The target is a type II toxin-antitoxin system toxin of the RelE/ParE family, from Actinomycetes.

Target sequence: MPERQIRFPEQAWQQVEALPQRLRWTVQRAIFHLLDEPVPTLADPFPPGDPLPGAYELHLPADGVTIWYVVTPHDGNEVISIQLVRVDT

Starting nanobody, numbered sequentially along its chain: QVQLVESGGGSVQAGGSLRLSCAASGTTLSTYFMGWFRQAPGKEREGVAALSGSGRLIYYADSVKGRFTVSLDNAKNTVYLQMNSLKPEDTALYYCAATDEGGGFLPRKSDYAYWGQGTQVTVSA

Computed backbone of the complex, before any changes:
């Protein structure tokens, strides 16, 4: 059965590992939700005006977090690659 | 309670392949987060690959991406690390680690509760 997967390049993995404790649950939950809904309401195509195929920016404005990711087809599945997790100051 | 036993290490020439196994007892890995770590002499233990118990979340270190594959066989309660195109810099003691998902979705190295004894991988030029 085809299933979506989340993949992390090393940089994004390290960014999640380094999250402040107050954000860990919320950010990880938002990332895991992409398995069910790869383009949620708070995700915008990236870049604005001329988006790359499958590229999105997920906004968590209450928490000051932006997550950049790419959704690509792969052998009948979708792979969600988390490119960057940024905590805004 | 939970025990992890690695096997499949050995010596191989550069370009070769090995498959590491990590058999679990005392629990079912399908509800755990699992990782492979390695430690070369004089270096700190580093993460190599990780896999959620559902198989739906996967991490590879940049140094092994494209060459290593992590997988889980639920029927055998065993996690594997297939290592292809091995290089001398892959020489290390490889550890399997696990923790239940109840404490978080993406465990840090310090979050892993259970560790195997390690299996040696030696890659000669």

Every structure and effect described here is a computer prediction rather than a measurement.

## Step 1: positions 33 and 105

Changing the binder's F to Y at position 33 and F to S at position 105 is predicted to hurt binding badly. In the starting design, F33 in CDR1 rests against target W13. F105 in CDR3 lies against target Q28 and F32, and its backbone hydrogen-bonds to Q28. Serine gives up that ring surface, while tyrosine adds a polar hydroxyl. The variant has no reliable pose, so its contacts are unknown, and the start remains the working design.

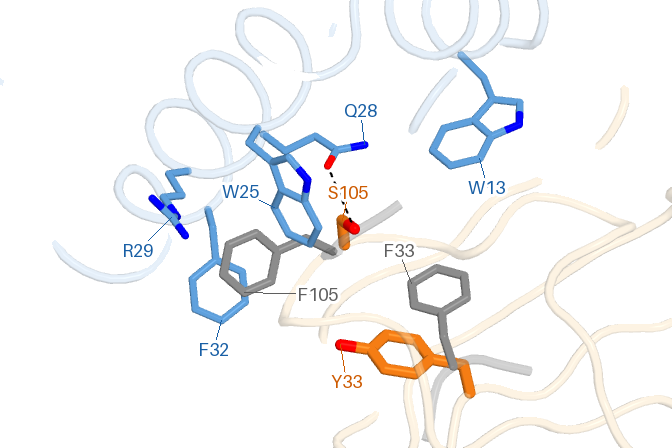
F to Y at 33 and F to S at 105 near target W13, Q28 and F32, with old side chains gray, new ones orange and target residues blue. Only one of the repeated predictions is pictured each time, with dashes for its possible hydrogen bonds; the description keeps to bonds found in a majority of the models.

## Step 2: positions 50 and 59

With A to W at position 50 and Y to M at position 59, the model says the interface weakens greatly. Both CDR2 residues originally touch target W13, and Y59 also meets target E10. Tryptophan may crowd a space suited to alanine, and methionine lacks a flat ring, but no trustworthy pose emerges to check either idea.

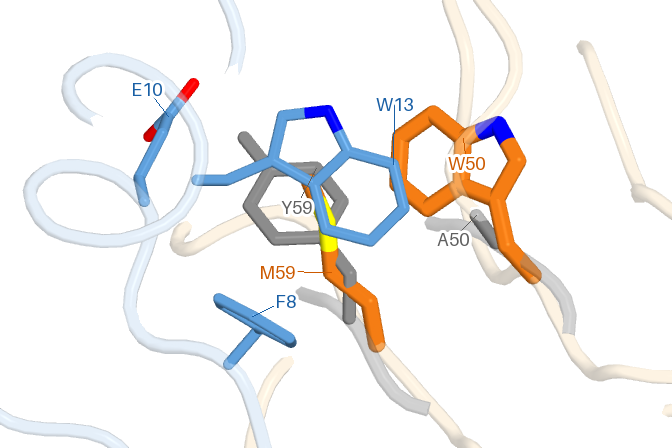
A to W at 50 and Y to M at 59, with target F8, E10 and W13.

## Step 3: positions 57 and 105

The variant with L to W at position 57 and F to M at position 105 is a far weaker predicted binder than the working design. Binder L57, in CDR2, sits against target I6 and F8, a hydrophobic patch that suits leucine. Both replacements are also hydrophobic, so shape may be the difficulty, though the model cannot place the variant reliably.

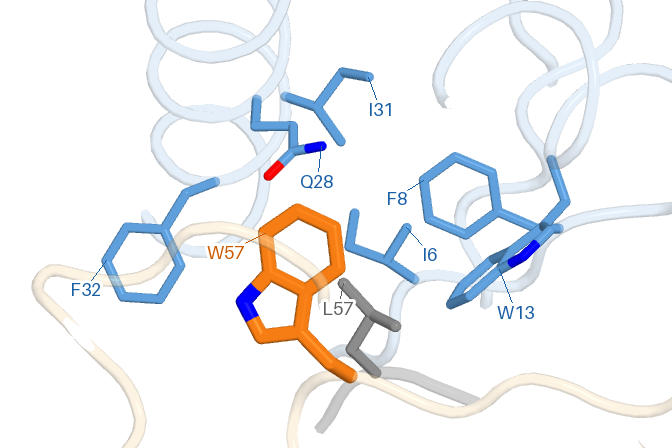
L to W at 57, with target I6, F8, W13 and F32.

## Step 4: positions 57 and 59

For L to Y at position 57 and Y to N at position 59, the model expects binding to fall steeply. Tyrosine brings a hydroxyl toward the nonpolar patch at target I6 and F8, and asparagine offers much less surface to target E10 and W13. Either could be costly, and the resulting pose is too uncertain to tell.

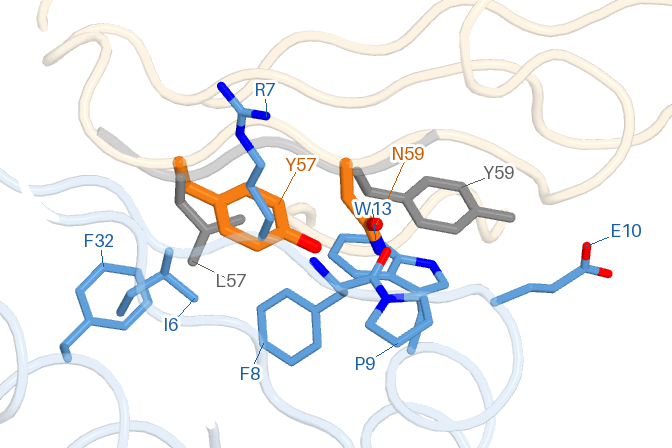
L to Y at 57 and Y to N at 59, laid onto the earlier pose beside target I6, F8, E10 and W13.

## Step 5: positions 105 and 111

Changing F to Y at position 105 and D to G at position 111 yields a binder predicted to grip much less firmly. Binder D111, in CDR3, only grazes target R24, but glycine removes its favorable charge and may loosen the loop. The new hydroxyl at 105 could also disturb the fit against target Q28 and F32. No dependable pose supports either reading.

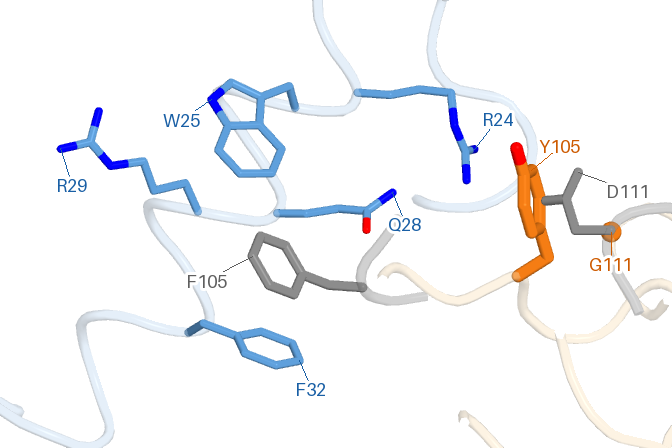
F to Y at 105 and D to G at 111, laid onto the earlier pose beside target R24, Q28 and F32.

## Step 6: positions 59 and 104

Together, Y to W at position 59 and G to N at position 104 hurt predicted binding severely. Tryptophan keeps an aromatic ring at 59 but needs more room beside target E10 and W13. Binder G104 just brushes target Q28, yet glycine allows backbone angles that CDR3 may need. The new contacts are unresolved.

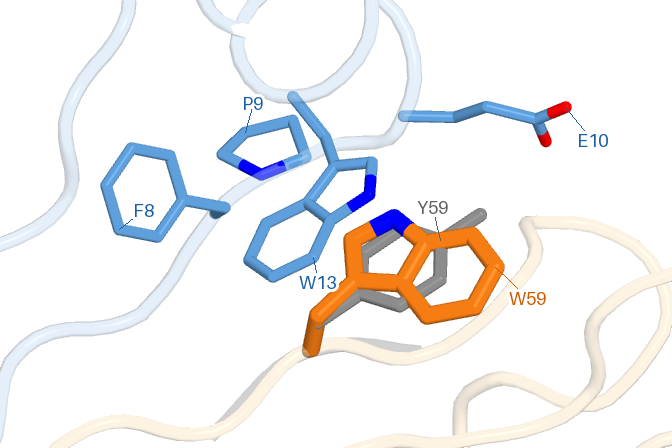
Y to W at 59, with target F8, P9, E10 and W13.

## Step 7: positions 33 and 59

Given F to Y at position 33 and Y to W at position 59, the model says the interface becomes much weaker. Both changes enlarge rings that touch target W13, so crowding is plausible, although there is no credible pose to inspect. Each has appeared before with another partner, but neither has been tested alone.

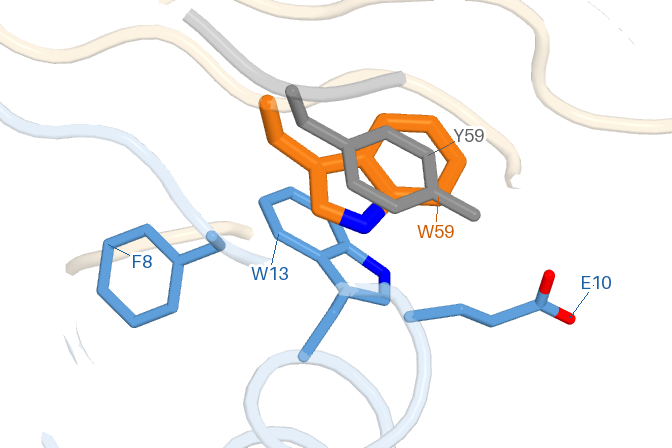
Y to W at 59, with target F8, E10 and W13.

## Step 8: positions 59 and 107

With Y to G at position 59 and P to W at position 107, the variant is a much weaker binder in the model. Glycine removes the whole side chain that meets target E10 and W13. Binder P107 only skims target W13 and E17, but its rigidity may help shape CDR3. The model finds no convincing placement.

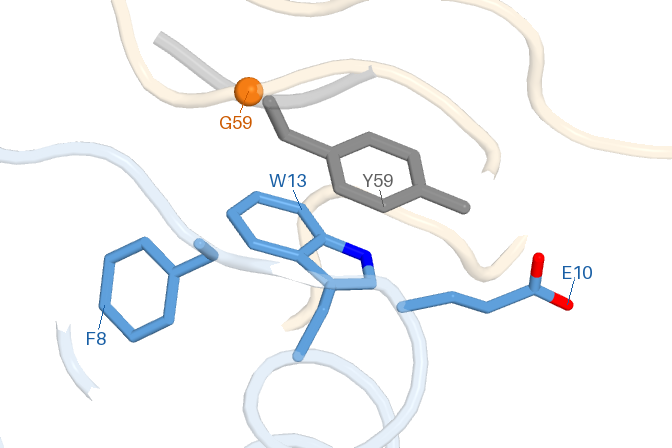
Y to G at 59, laid onto the earlier pose beside target F8, E10 and W13.

## Step 9: positions 59 and 105

For Y to F at position 59 and F to Y at position 105, the model expects binding to fall. Binder F59 still lies against target E10 and W13, so those contacts survive without the hydroxyl. Y105, however, loses the backbone hydrogen bond to target Q28 and only grazes W25, Q28 and F32. This points toward position 105 as the source of the loss, without proving it.

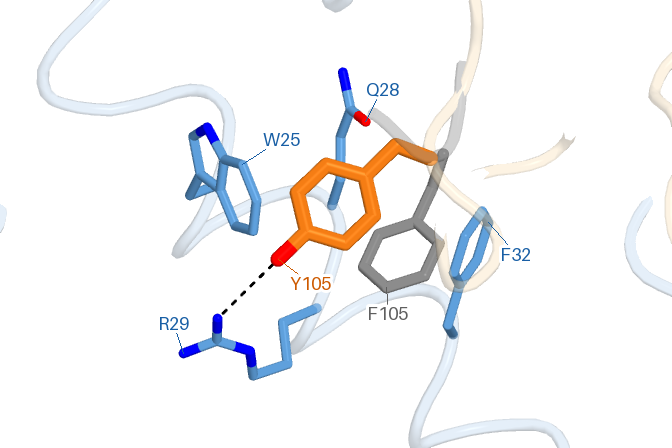
F to Y at 105, with target W25, Q28, R29 and F32.

## Step 10: positions 33 and 106

Changing F to W at position 33 and L to H at position 106 yields a binder expected to grip about as firmly as the working design. Binder W33 keeps the contact with target W13. In CDR3, L106 nestles among target F8, W13, V16 and Q28, with backbone hydrogen bonds to R24 and Q28.

H106 keeps W13, V16 and the Q28 bond and gains E17, a reasonable neighbor for a polar ring. It loses F8, the close fit to Q28 and the R24 bond, while binder L57 loses target I6. Gains and losses may offset each other, and neither change is kept.

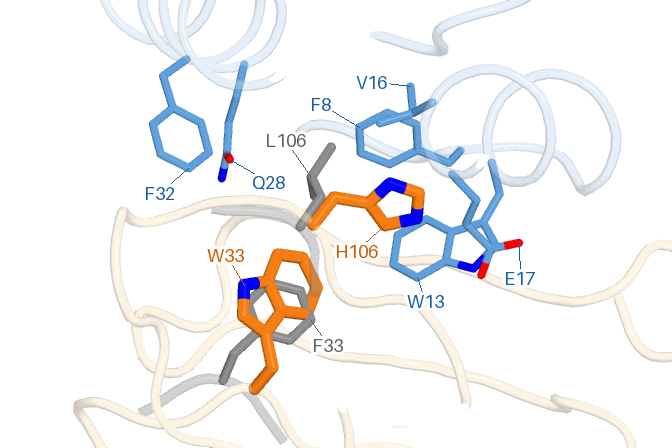
F to W at 33 and L to H at 106, with target F8, W13, V16, E17 and Q28.

## Step 11: positions 58 and 59

Combining I to V at position 58 with Y to L at position 59 is predicted to hurt binding greatly. In CDR2, I58 forms backbone-to-backbone hydrogen bonds with target I6 and F8, as paired beta strands do. Valine should be able to make the same bonds, so the lost ring beside target W13 is the likelier cause. No reliable pose confirms this.

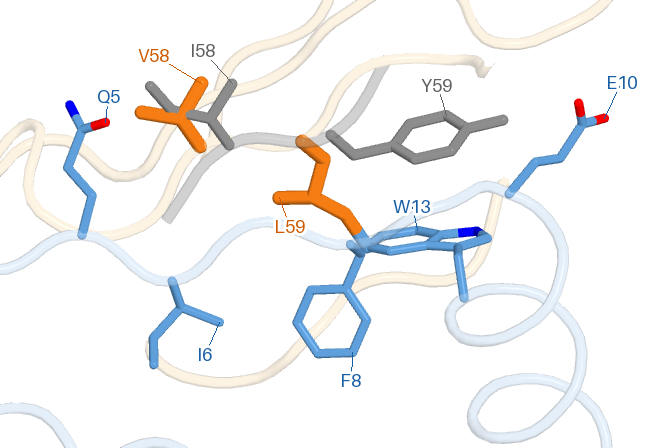
I to V at 58 and Y to L at 59, with target I6, F8, E10 and W13.

## Step 12: positions 56 and 59

After R to Y at position 56 and Y to D at position 59, the model says the interface weakens sharply. Binder R56 extends the CDR2 backbone pairing at target I6 and leans on target L35. Aspartate at 59 replaces a ring with a negative charge near target E10, which may repel it. The pose is too doubtful to show what Y56 does.

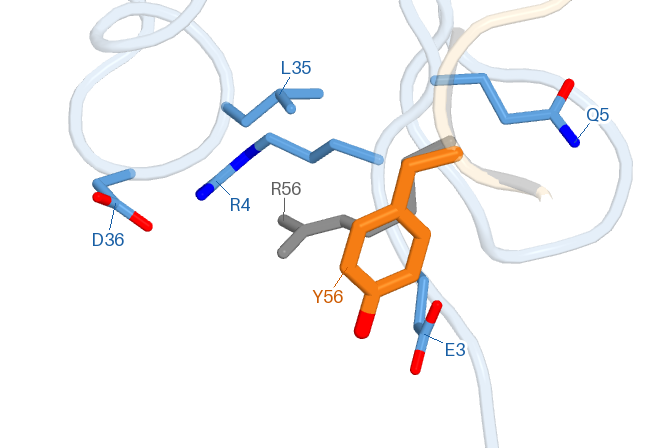
R to Y at 56, laid onto the earlier pose beside target R4, Q5 and L35.

## Step 13: positions 108 and 109

Carrying R to Y at position 108 and K to Y at position 109, the variant is a far weaker predicted binder. In CDR3, R108 lies against target E17 and R24, despite sharing a charge with R24, and K109 brushes E17. Losing both positive charges near the acidic E17 may outweigh any relief from repulsion. The variant's own contacts cannot be trusted.

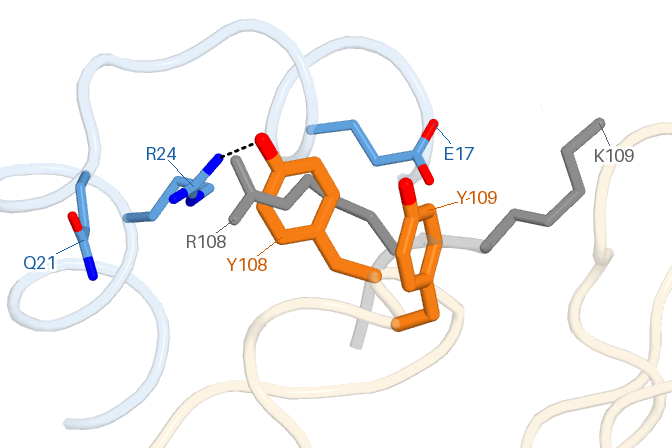
R to Y at 108 and K to Y at 109, with target E17, Q21 and R24.

## Step 14: positions 56 and 108

For R to D at position 56 and R to L at position 108, the model expects binding to drop a long way. Aspartate is short and charged, a poor partner for target L35, and leucine cannot complement the charge of target E17. With no settled pose, both explanations remain inferences.

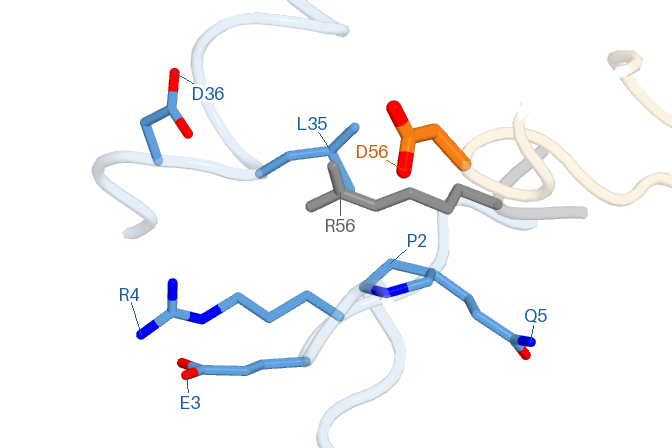
R to D at 56, with target P2, E3, L35 and D36.

## Step 15: positions 59 and 109

Changing Y to Q at position 59 and K to L at position 109 yields a binder with a much looser predicted grip. Glutamine can form hydrogen bonds but offers target W13 no aromatic face, and leucine removes a positive charge near target E17. Again the model cannot position the binder reliably.

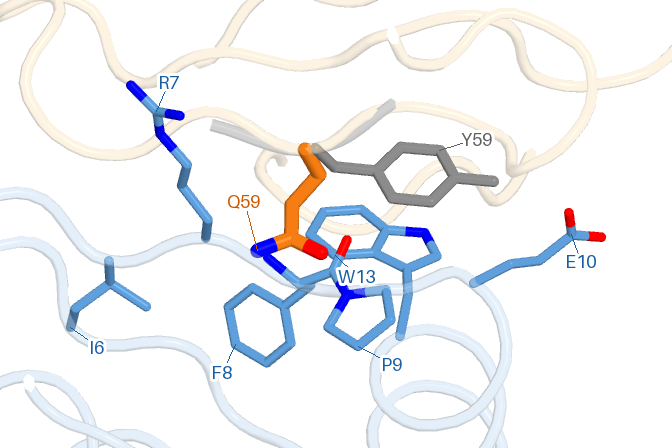
Y to Q at 59, laid onto the earlier pose beside target F8, E10 and W13.

## Step 16: positions 57 and 108

The pairing of L to F at position 57 and R to Y at position 108 hurts predicted binding. Binder F57 keeps target I6 and reaches F32 and L35, but loses F8. Y108 still lies against target E17 and R24, now with no charge to attract one or repel the other. The loss may reflect the missing F8 contact or the missing charge. The working design is still the starting nanobody.

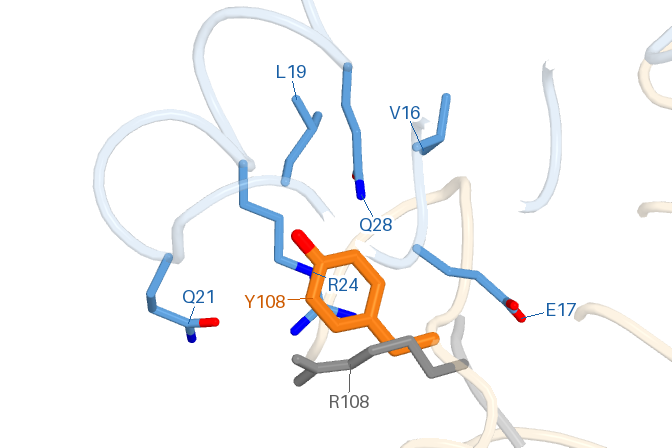
R to Y at 108, with target E17, Q21 and R24.

## Step 17: positions 55 and 56

With G to L at position 55 and R to V at position 56, the model says the interface strengthens. In CDR2, G55 only grazes target Q5, whereas L55 makes a backbone hydrogen bond to it and rests on target P2. V56 keeps the backbone pairing with target I6 and the contact with L35, and also reaches P2. Binder L57 loses target I6.

Valine favors strand conformations, and both new side chains suit a nonpolar surface, which may explain the gain. The credit belongs to the pair, and both changes enter the working design.

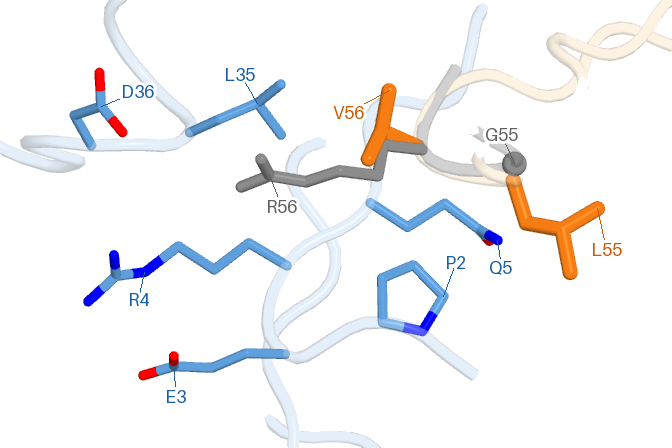
G to L at 55 and R to V at 56, with target P2, Q5 and L35.

## Step 18: positions 54 and 106

Adding S to P at position 54 and L to I at position 106 gives a stronger predicted binder than the working design. In that design's pose, binder L106 contacts target F8, Q28 and F32. I106 keeps these, along with the backbone hydrogen bonds to R24 and Q28, and regains W13 and V16. Its earlier branch point may fit this largely hydrophobic site better.

Binder P54, like the serine before it, only brushes target P2, and L55 loses its P2 contact. Proline could still help by stiffening CDR2, so the gain cannot be assigned to isoleucine alone. Both changes are carried forward.

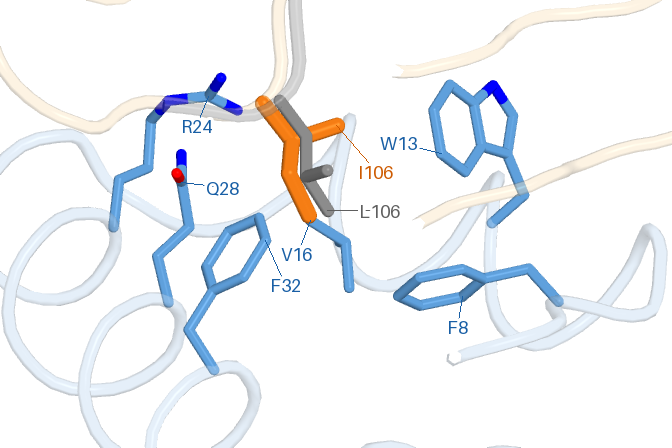
L to I at 106, with target F8, W13, V16, R24, Q28 and F32.

## Step 19: positions 106 and 108

For I to V at position 106 and R to A at position 108, the model expects binding to fall steeply. Valine is one carbon shorter and may underfill the site around target F8, W13 and V16. Alanine removes the long, charged side chain that meets target E17 and R24. No dependable pose results, and the working design stays as it is.

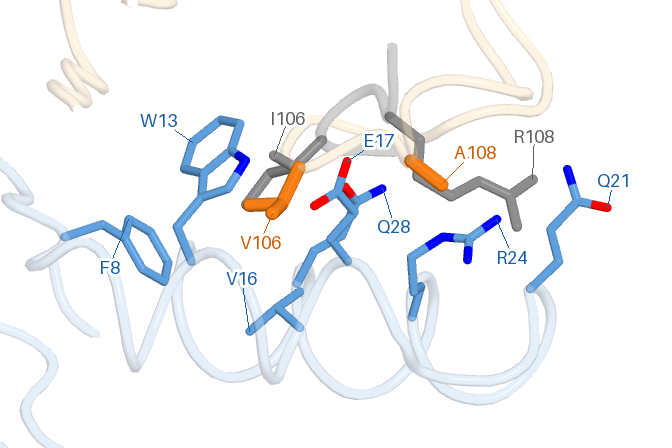
I to V at 106 and R to A at 108, with target W13, V16, E17 and R24.

## The resulting design

The best design overall comes from step 18 and carries P54, L55, V56 and I106. It is predicted to bind far better than the start, though confidence in its interface is only moderate.

Final sequence: QVQLVESGGGSVQAGGSLRLSCAASGTTLSTYFMGWFRQAPGKEREGVAALSGPLVLIYYADSVKGRFTVSLDNAKNTVYLQMNSLKPEDTALYYCAATDEGGGFIPRKSDYAYWGQGTQVTVSA

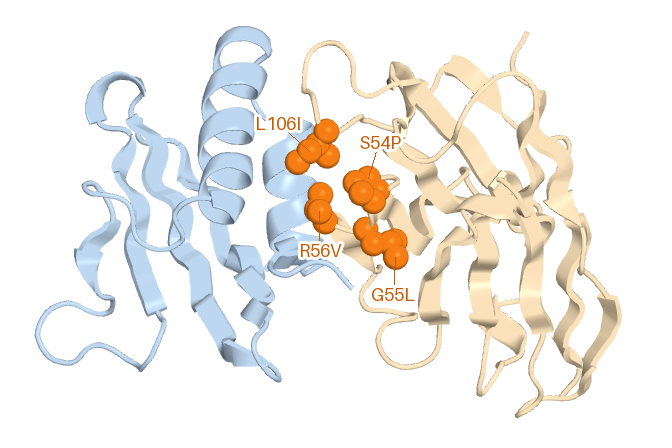
The whole final complex, with the target pale blue, the binder pale orange and side chains that differ from the start as orange spheres.

The predictions favor a binder whose CDR2 pairs with the target's strand, with binder positions 56 and 58 bonding through their backbones to target I6 and F8. Nonpolar L55 and V56, followed by leucine at 57, suit this edge. They also favor keeping a small residue at 50 and tyrosine at 59 beside target W13. Every variant that replaces Y59 fares worse, although each carries a second change.

In CDR3, the predictions favor isoleucine at 106, among target F8, W13, V16, Q28 and F32. Phenylalanine is preferred at 105, where it ends up against target R24 and W25, and arginine at 108, beside target E17. Binder F33, finally resting on target F32, keeps an aromatic ring in the interface.

The changes to avoid, on these predictions, are bulky rings at 50 or 57, loss of the ring at 59 or 105, and loss of the charge at 108, even with target R24 nearby. Because every step changes two residues, these preferences are inferred from pairs.